# Designing a nanobody against an HD domain-containing protein

The target is an HD domain-containing protein from the Terrabacteria group: MKIPLLEFPLTGRTFDAFKLAREAHRGQVDRAGDPYILHPVYVANLAYRLTKDQADWENYVCAALLHDTVEDTKITLEDLEKSFPKEVTEAVRLLTHSPGKSYLDYVRSIRKSGNSVALMVKFCDLIHNSNLSRLPKVTAGDRKRVEKYKKAKAILAGEM

The starting nanobody, numbered sequentially along its chain: QVQLVESGGGLVQAGGSLKVSCAASGRTLSKFSMAWFRQAPGKEREFVSGITDDGGTHYADSVKGRFTISRDNTKNTVSLQMDSLKPEDTAVYYCAAVERTKIIPVYVEFYKYWGQGTQVTVSS

All structures and binding outcomes here are predictions, with no measurements behind them.

## Glycine 56 to alanine, proline 105 to glycine, phenylalanine 110 to isoleucine

This mutant is predicted to bind about as tightly as the starting nanobody, which remains the working design. In the binder's CDR2 loop, Ala56 rests against target Arg31, which glycine only grazes. In CDR3, position 105 stays marginal, position 110 trades target Gln28 for Gly27, and Ile103 loses target Asp72. These small shifts may cancel out.

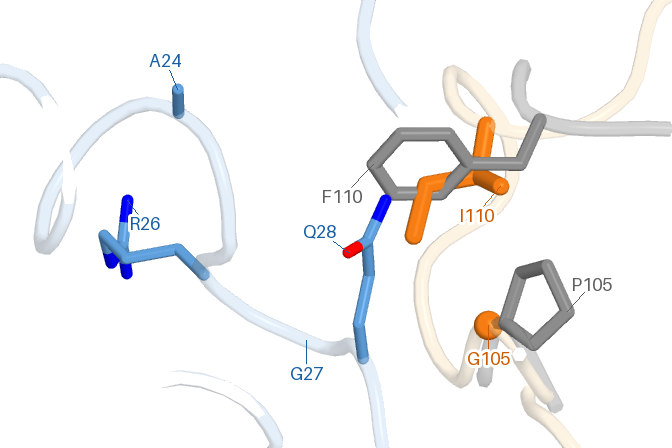
Phenylalanine 110 to isoleucine and proline 105 to glycine near target Gly27 and Gln28, with old side chains gray, new ones orange and target residues blue. Dashes in these pictures mark polar contacts in a single prediction; the discussion ignores those that don't recur across predictions.

## Aspartate 54 to glutamate, lysine 102 to arginine, tyrosine 107 to lysine

As modelled, this binder underperforms the working design and is dropped. Originally, Asp54 pairs with target Arg31 and Arg145, Lys102 with target Asp68 and Asp72, and Tyr107 lies against target Arg26. Lys107 might repel that arginine, but the mutant cannot be placed reliably, so the cause is uncertain.

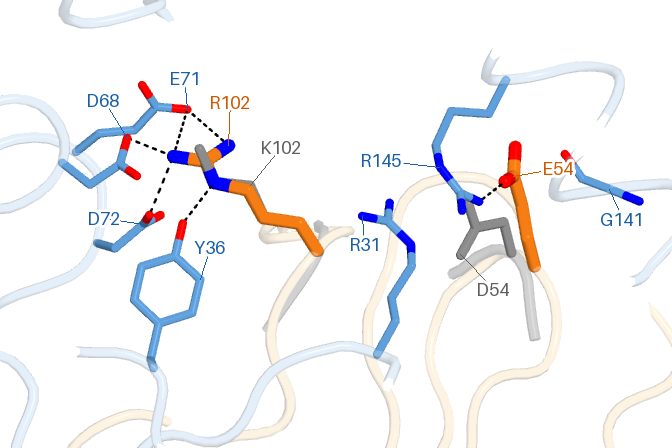
Lysine 102 to arginine and aspartate 54 to glutamate, with target Arg31, Asp68, Asp72 and Arg145.

## Arginine 100 to glycine, proline 105 to alanine, valine 106 to proline

Predicted binding trails that of the working design, which stands. No dependable complex emerges. Glycine removes the side chain that reaches target Glu71 and Asp72, while proline, lacking an amide hydrogen, could disturb the backbone hydrogen bond between binder position 106 and target Gly27.

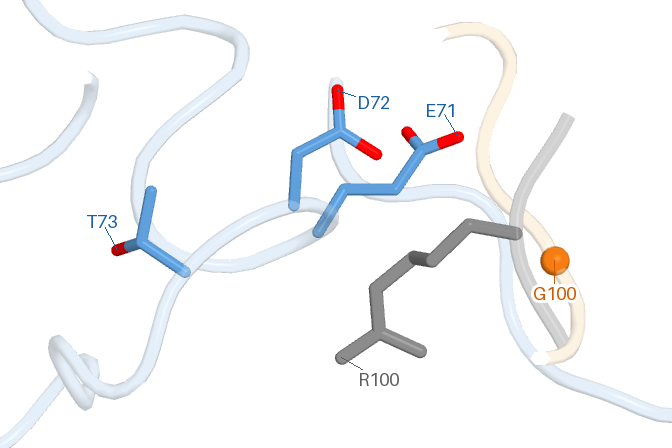
Arginine 100 to glycine, overlaid on the earlier pose beside target Glu71, Asp72 and Thr73.

## Lysine 102 to arginine, isoleucine 103 to histidine, proline 105 to asparagine

This mutant is expected to bind more tightly and becomes the working design. Arg102 keeps lysine's salt bridges to target Asp68 and Asp72 and adds Glu71, though it leaves Tyr36. Its broad, positively charged tip plausibly suits this acidic cluster.

His103 preserves isoleucine's packing against target Gln28, Tyr36 and Asp72, and adds a hydrogen bond to Asp72. Asn105, replacing a scarcely engaged proline, hydrogen-bonds to the backbone of target Arg26 and settles against Gly27 and Gln28. Together, these gains appear to outweigh packing lost by binder Asp54 and Phe110.

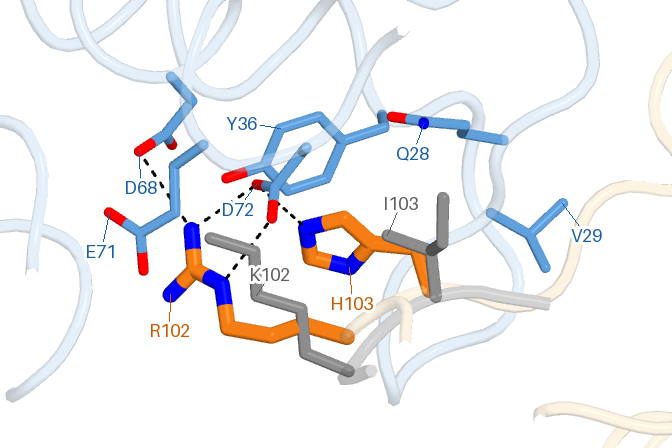
Lysine 102 to arginine and isoleucine 103 to histidine near target Tyr36, Asp68, Glu71 and Asp72, with the old binder overlaid on the new pose.

## Histidine 58 to glycine, tyrosine 107 to glutamine, glutamate 109 to aspartate

In the prediction, this binder falls far short of the working design and is discarded. Gln107 gains a hydrogen bond and Asp109 a salt bridge, both to target Arg26. However, Gly58 gives up histidine's packing against target Val29 and Gly33, and binder Asp54 loses its bridge to target Arg31. The CDR2 losses may dominate.

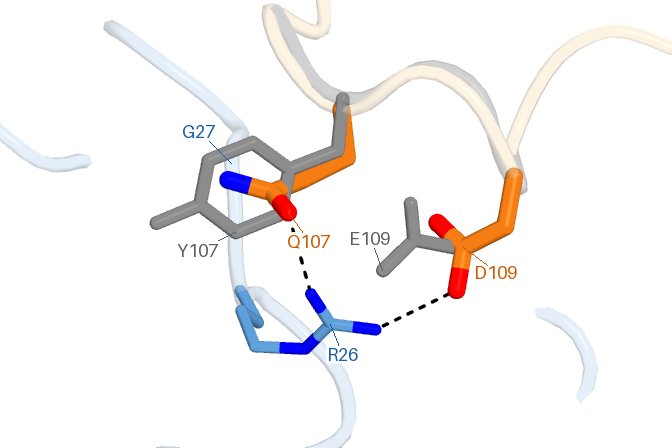
Tyrosine 107 to glutamine and glutamate 109 to aspartate beside target Arg26 and Gly27.

## Glycine 56 to aspartate, valine 106 to isoleucine, tyrosine 107 to leucine

Computed binding surpasses that of the working design, and all three changes carry forward. Where glycine has no lasting contact, Asp56 forms a salt bridge with target Arg31, taking over from binder Asp54. Ile106 and Leu107 keep their predecessors' contacts along target Arg26 and Gly27. A better-placed charge may explain the gain, though the hydrophobic swaps could contribute.

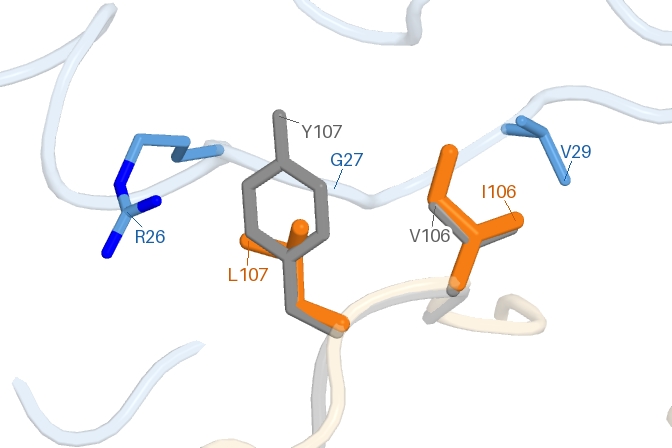
Valine 106 to isoleucine and tyrosine 107 to leucine near target Arg26, Gly27 and Val29.

## Arginine 102 to tyrosine, isoleucine 106 to histidine

This mutant is predicted to bind far less tightly and is set aside. Its placement is uncertain, so the effect of His106 beside target Gly27 is unknown. Neutral tyrosine cannot replace arginine's salt bridges to the target's acidic cluster, a likely cost.

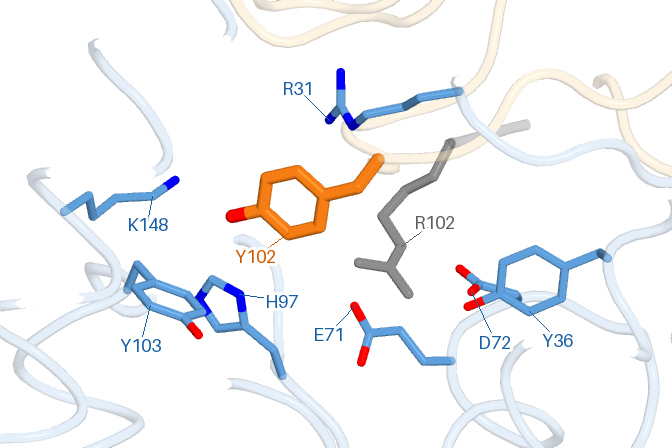
Arginine 102 to tyrosine, with target Tyr36, Glu71 and Asp72.

## Histidine 103 to valine, isoleucine 104 to valine, glutamate 109 to glycine

The modelled binder greatly underperforms the working design, which stays. Val103 still touches target Gln28 and Tyr36 but loses histidine's packing and hydrogen bond with Asp72. Gly109 forfeits the salt bridge that glutamate now makes with target Arg26. Val104 holds target Val29 as isoleucine does, making the other two changes likelier culprits.

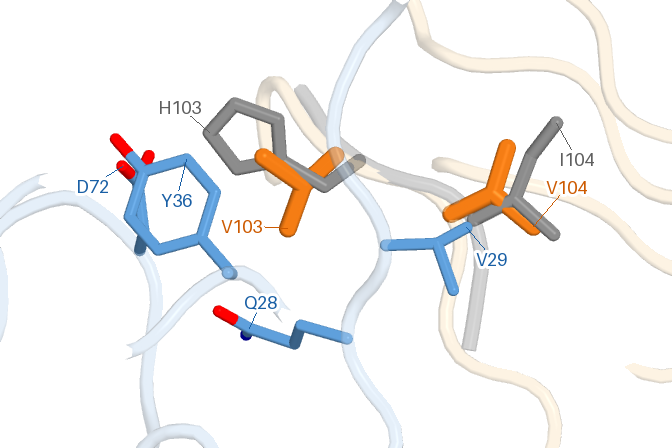
Histidine 103 to valine and isoleucine 104 to valine among target Gln28, Val29, Tyr36 and Asp72.

## Aspartate 56 to serine, arginine 102 to asparagine, leucine 107 to methionine

Expected binding lags behind that of the working design, so nothing is kept. Salt bridges give way to hydrogen bonds, from Ser56 to target Arg31 and from Asn102 to target Asp72, while Met107 packs like leucine. Neutral polar groups seem to be poor substitutes for these charges.

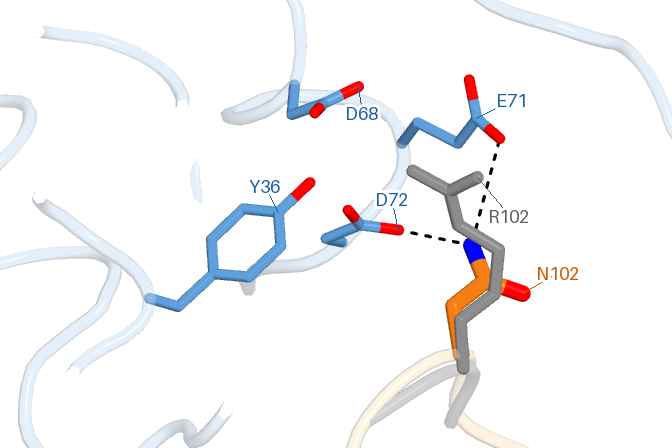
Arginine 102 to asparagine near target Asp68, Glu71 and Asp72.

## Isoleucine 104 to tyrosine, asparagine 105 to aspartate, leucine 107 to phenylalanine

This mutant is computed to bind much more weakly and is dropped. The original residues line the target loop from Arg26 to Val29. Aromatic rings might crowd it, and aspartate's side chain cannot donate asparagine's hydrogen bond, but there is no trustworthy structure to confirm either idea.

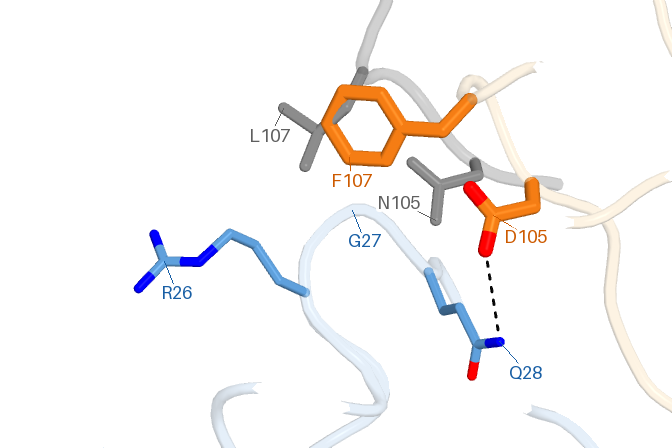
Asparagine 105 to aspartate and leucine 107 to phenylalanine beside target Arg26, Gly27 and Gln28.

## Arginine 102 to asparagine, isoleucine 106 to lysine, leucine 107 to phenylalanine

As modelled, this binder does far worse than the working design and is rejected. It finds no convincing position on the target. Asn102 again removes the charge facing the acidic cluster. The earlier Asn102 mutant suffers less, so Lys106 or Phe107 may add a penalty near target Arg26 and Gly27.

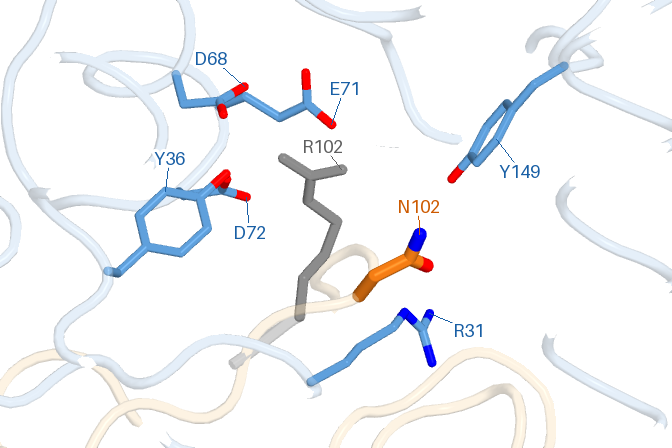
Arginine 102 to asparagine, with target Tyr36, Asp68, Glu71 and Asp72.

## Aspartate 56 to threonine, arginine 102 to lysine, leucine 107 to serine

Predicted binding falls below that of the working design, which is retained. Lys102 bridges only to Glu71 in the target's acidic cluster, Thr56 merely brushes target Arg31, and Ser107 gives up most of leucine's contact with target Arg26 and Gly27. Any of these losses could matter.

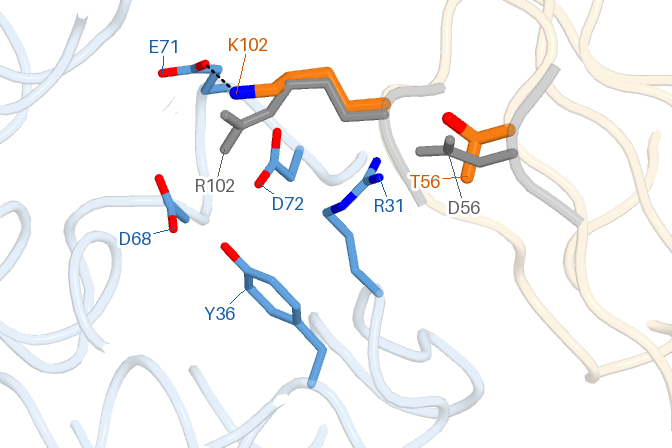
Arginine 102 to lysine and aspartate 56 to threonine near target Arg31, Asp68, Glu71 and Asp72.

## Isoleucine 104 to phenylalanine, asparagine 105 to aspartate, leucine 107 to phenylalanine

This mutant is expected to bind far less tightly and is discarded. Phe104 keeps hold of target Val29 and reaches Asp30, Asp105 hydrogen-bonds to target Gln28 instead of the Arg26 backbone, and Phe107 retains leucine's partners. The binder also shifts: its Asp54 gains bridges to target Arg31 and Arg145, but its Glu109 loses target Arg26 and its Asp56 approaches the like-charged target Asp142. The rearrangement may cost more than it returns.

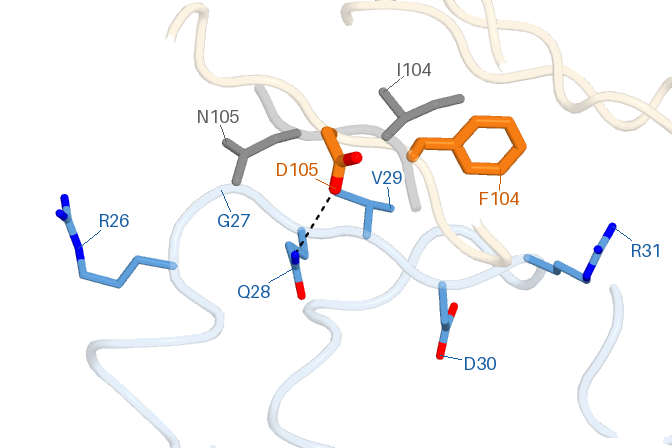
Isoleucine 104 to phenylalanine and asparagine 105 to aspartate along target Arg26 through Arg31.

## Valine 108 to alanine, phenylalanine 110 to glutamate

In the prediction, this binder outperforms the working design and replaces it. Neither original CDR3 residue touches the target consistently, and nor does Ala108. Glu110 only skims target Lys74. Charge attraction might help, but the contacts do not really explain the gain.

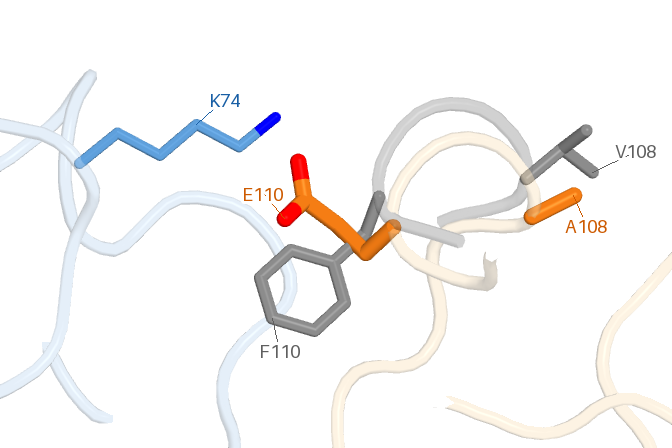
Phenylalanine 110 to glutamate and valine 108 to alanine, with target Lys74.

## Isoleucine 104 to threonine, asparagine 105 to lysine, leucine 107 to phenylalanine

Computed binding trails far behind that of the working design, which stands. With no reliable complex, explanations are tentative: Thr104 offers target Val29 less hydrophobic surface, while Lys105 brings positive charge and Phe107 extra bulk near target Arg26.

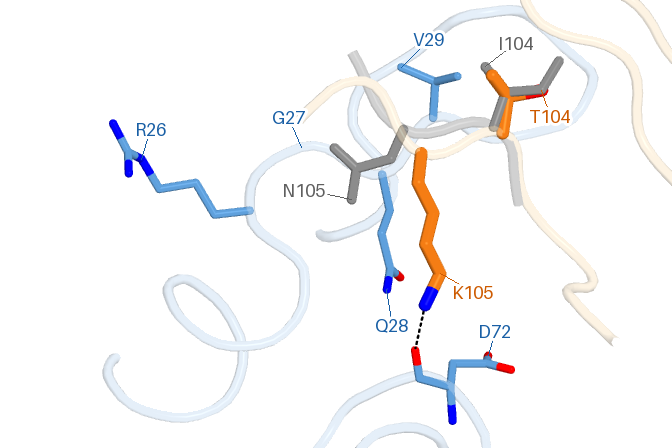
Asparagine 105 to lysine and isoleucine 104 to threonine near target Arg26 through Val29.

## Aspartate 53 to serine, isoleucine 104 to valine, lysine 112 to aspartate

This mutant is predicted to bind more tightly and becomes the working design. In CDR3, Asp112 replaces an unengaged lysine and forms a salt bridge with target Lys74. Val104 preserves the contacts with target Val29, and CDR2 position 53 stays off the interface. Binder Glu110 takes over from Glu109 in pairing with target Arg26, and Asp56 adds packing against target Arg31. Better charge matching is a plausible cause, though no change is tested alone.

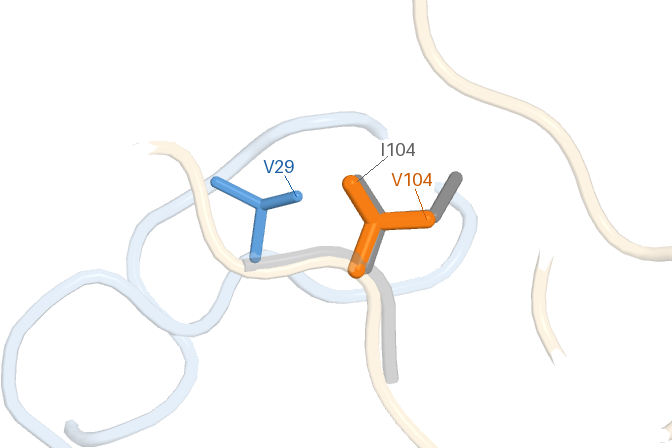
Isoleucine 104 to valine beside target Val29.

## What this target wants from a binder

That last mutant is the best overall, with predicted binding far better than the starting nanobody's: QVQLVESGGGLVQAGGSLKVSCAASGRTLSKFSMAWFRQAPGKEREFVSGITSDGDTHYADSVKGRFTISRDNTKNTVSLQMDSLKPEDTAVYYCAAVERTRHVNILAEEYDYWGQGTQVTVSS

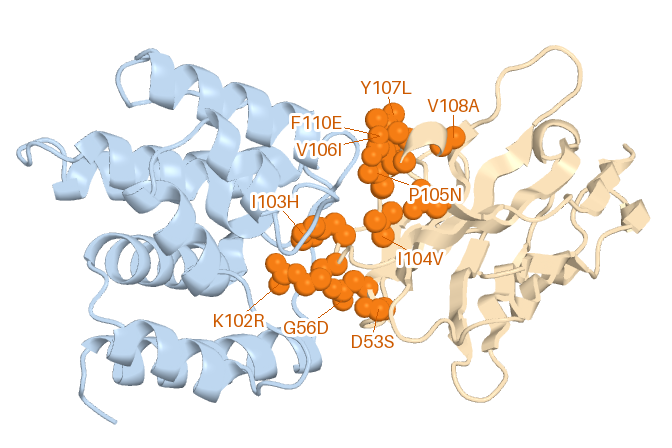
The whole final complex, with the target pale blue, the binder pale orange and side chains that differ from the start as orange spheres.

The predictions favor a CDR3 that presents arginine at 102 to target Asp68, Glu71 and Asp72, with histidine at 103 to pack and hydrogen-bond alongside. Binder positions 104 to 107 follow the target loop from Arg26 to Val29. They do best with valine or isoleucine at 104 and 106, whose backbones hydrogen-bond to that loop, asparagine at 105 and leucine at 107.

Around this core, the favored binder keeps His58 against target Val29 and Gly33, and places acidic residues at 56, 110 and 112, opposite target Arg31, Arg26 and Lys74 respectively.

The predictions disfavor mutants with a neutral residue at 102, glycine at 58, an aromatic at 104, a charge at 105 to 107, proline at 106 or phenylalanine at 107. Because every mutant combines changes, each of these preferences is an inference.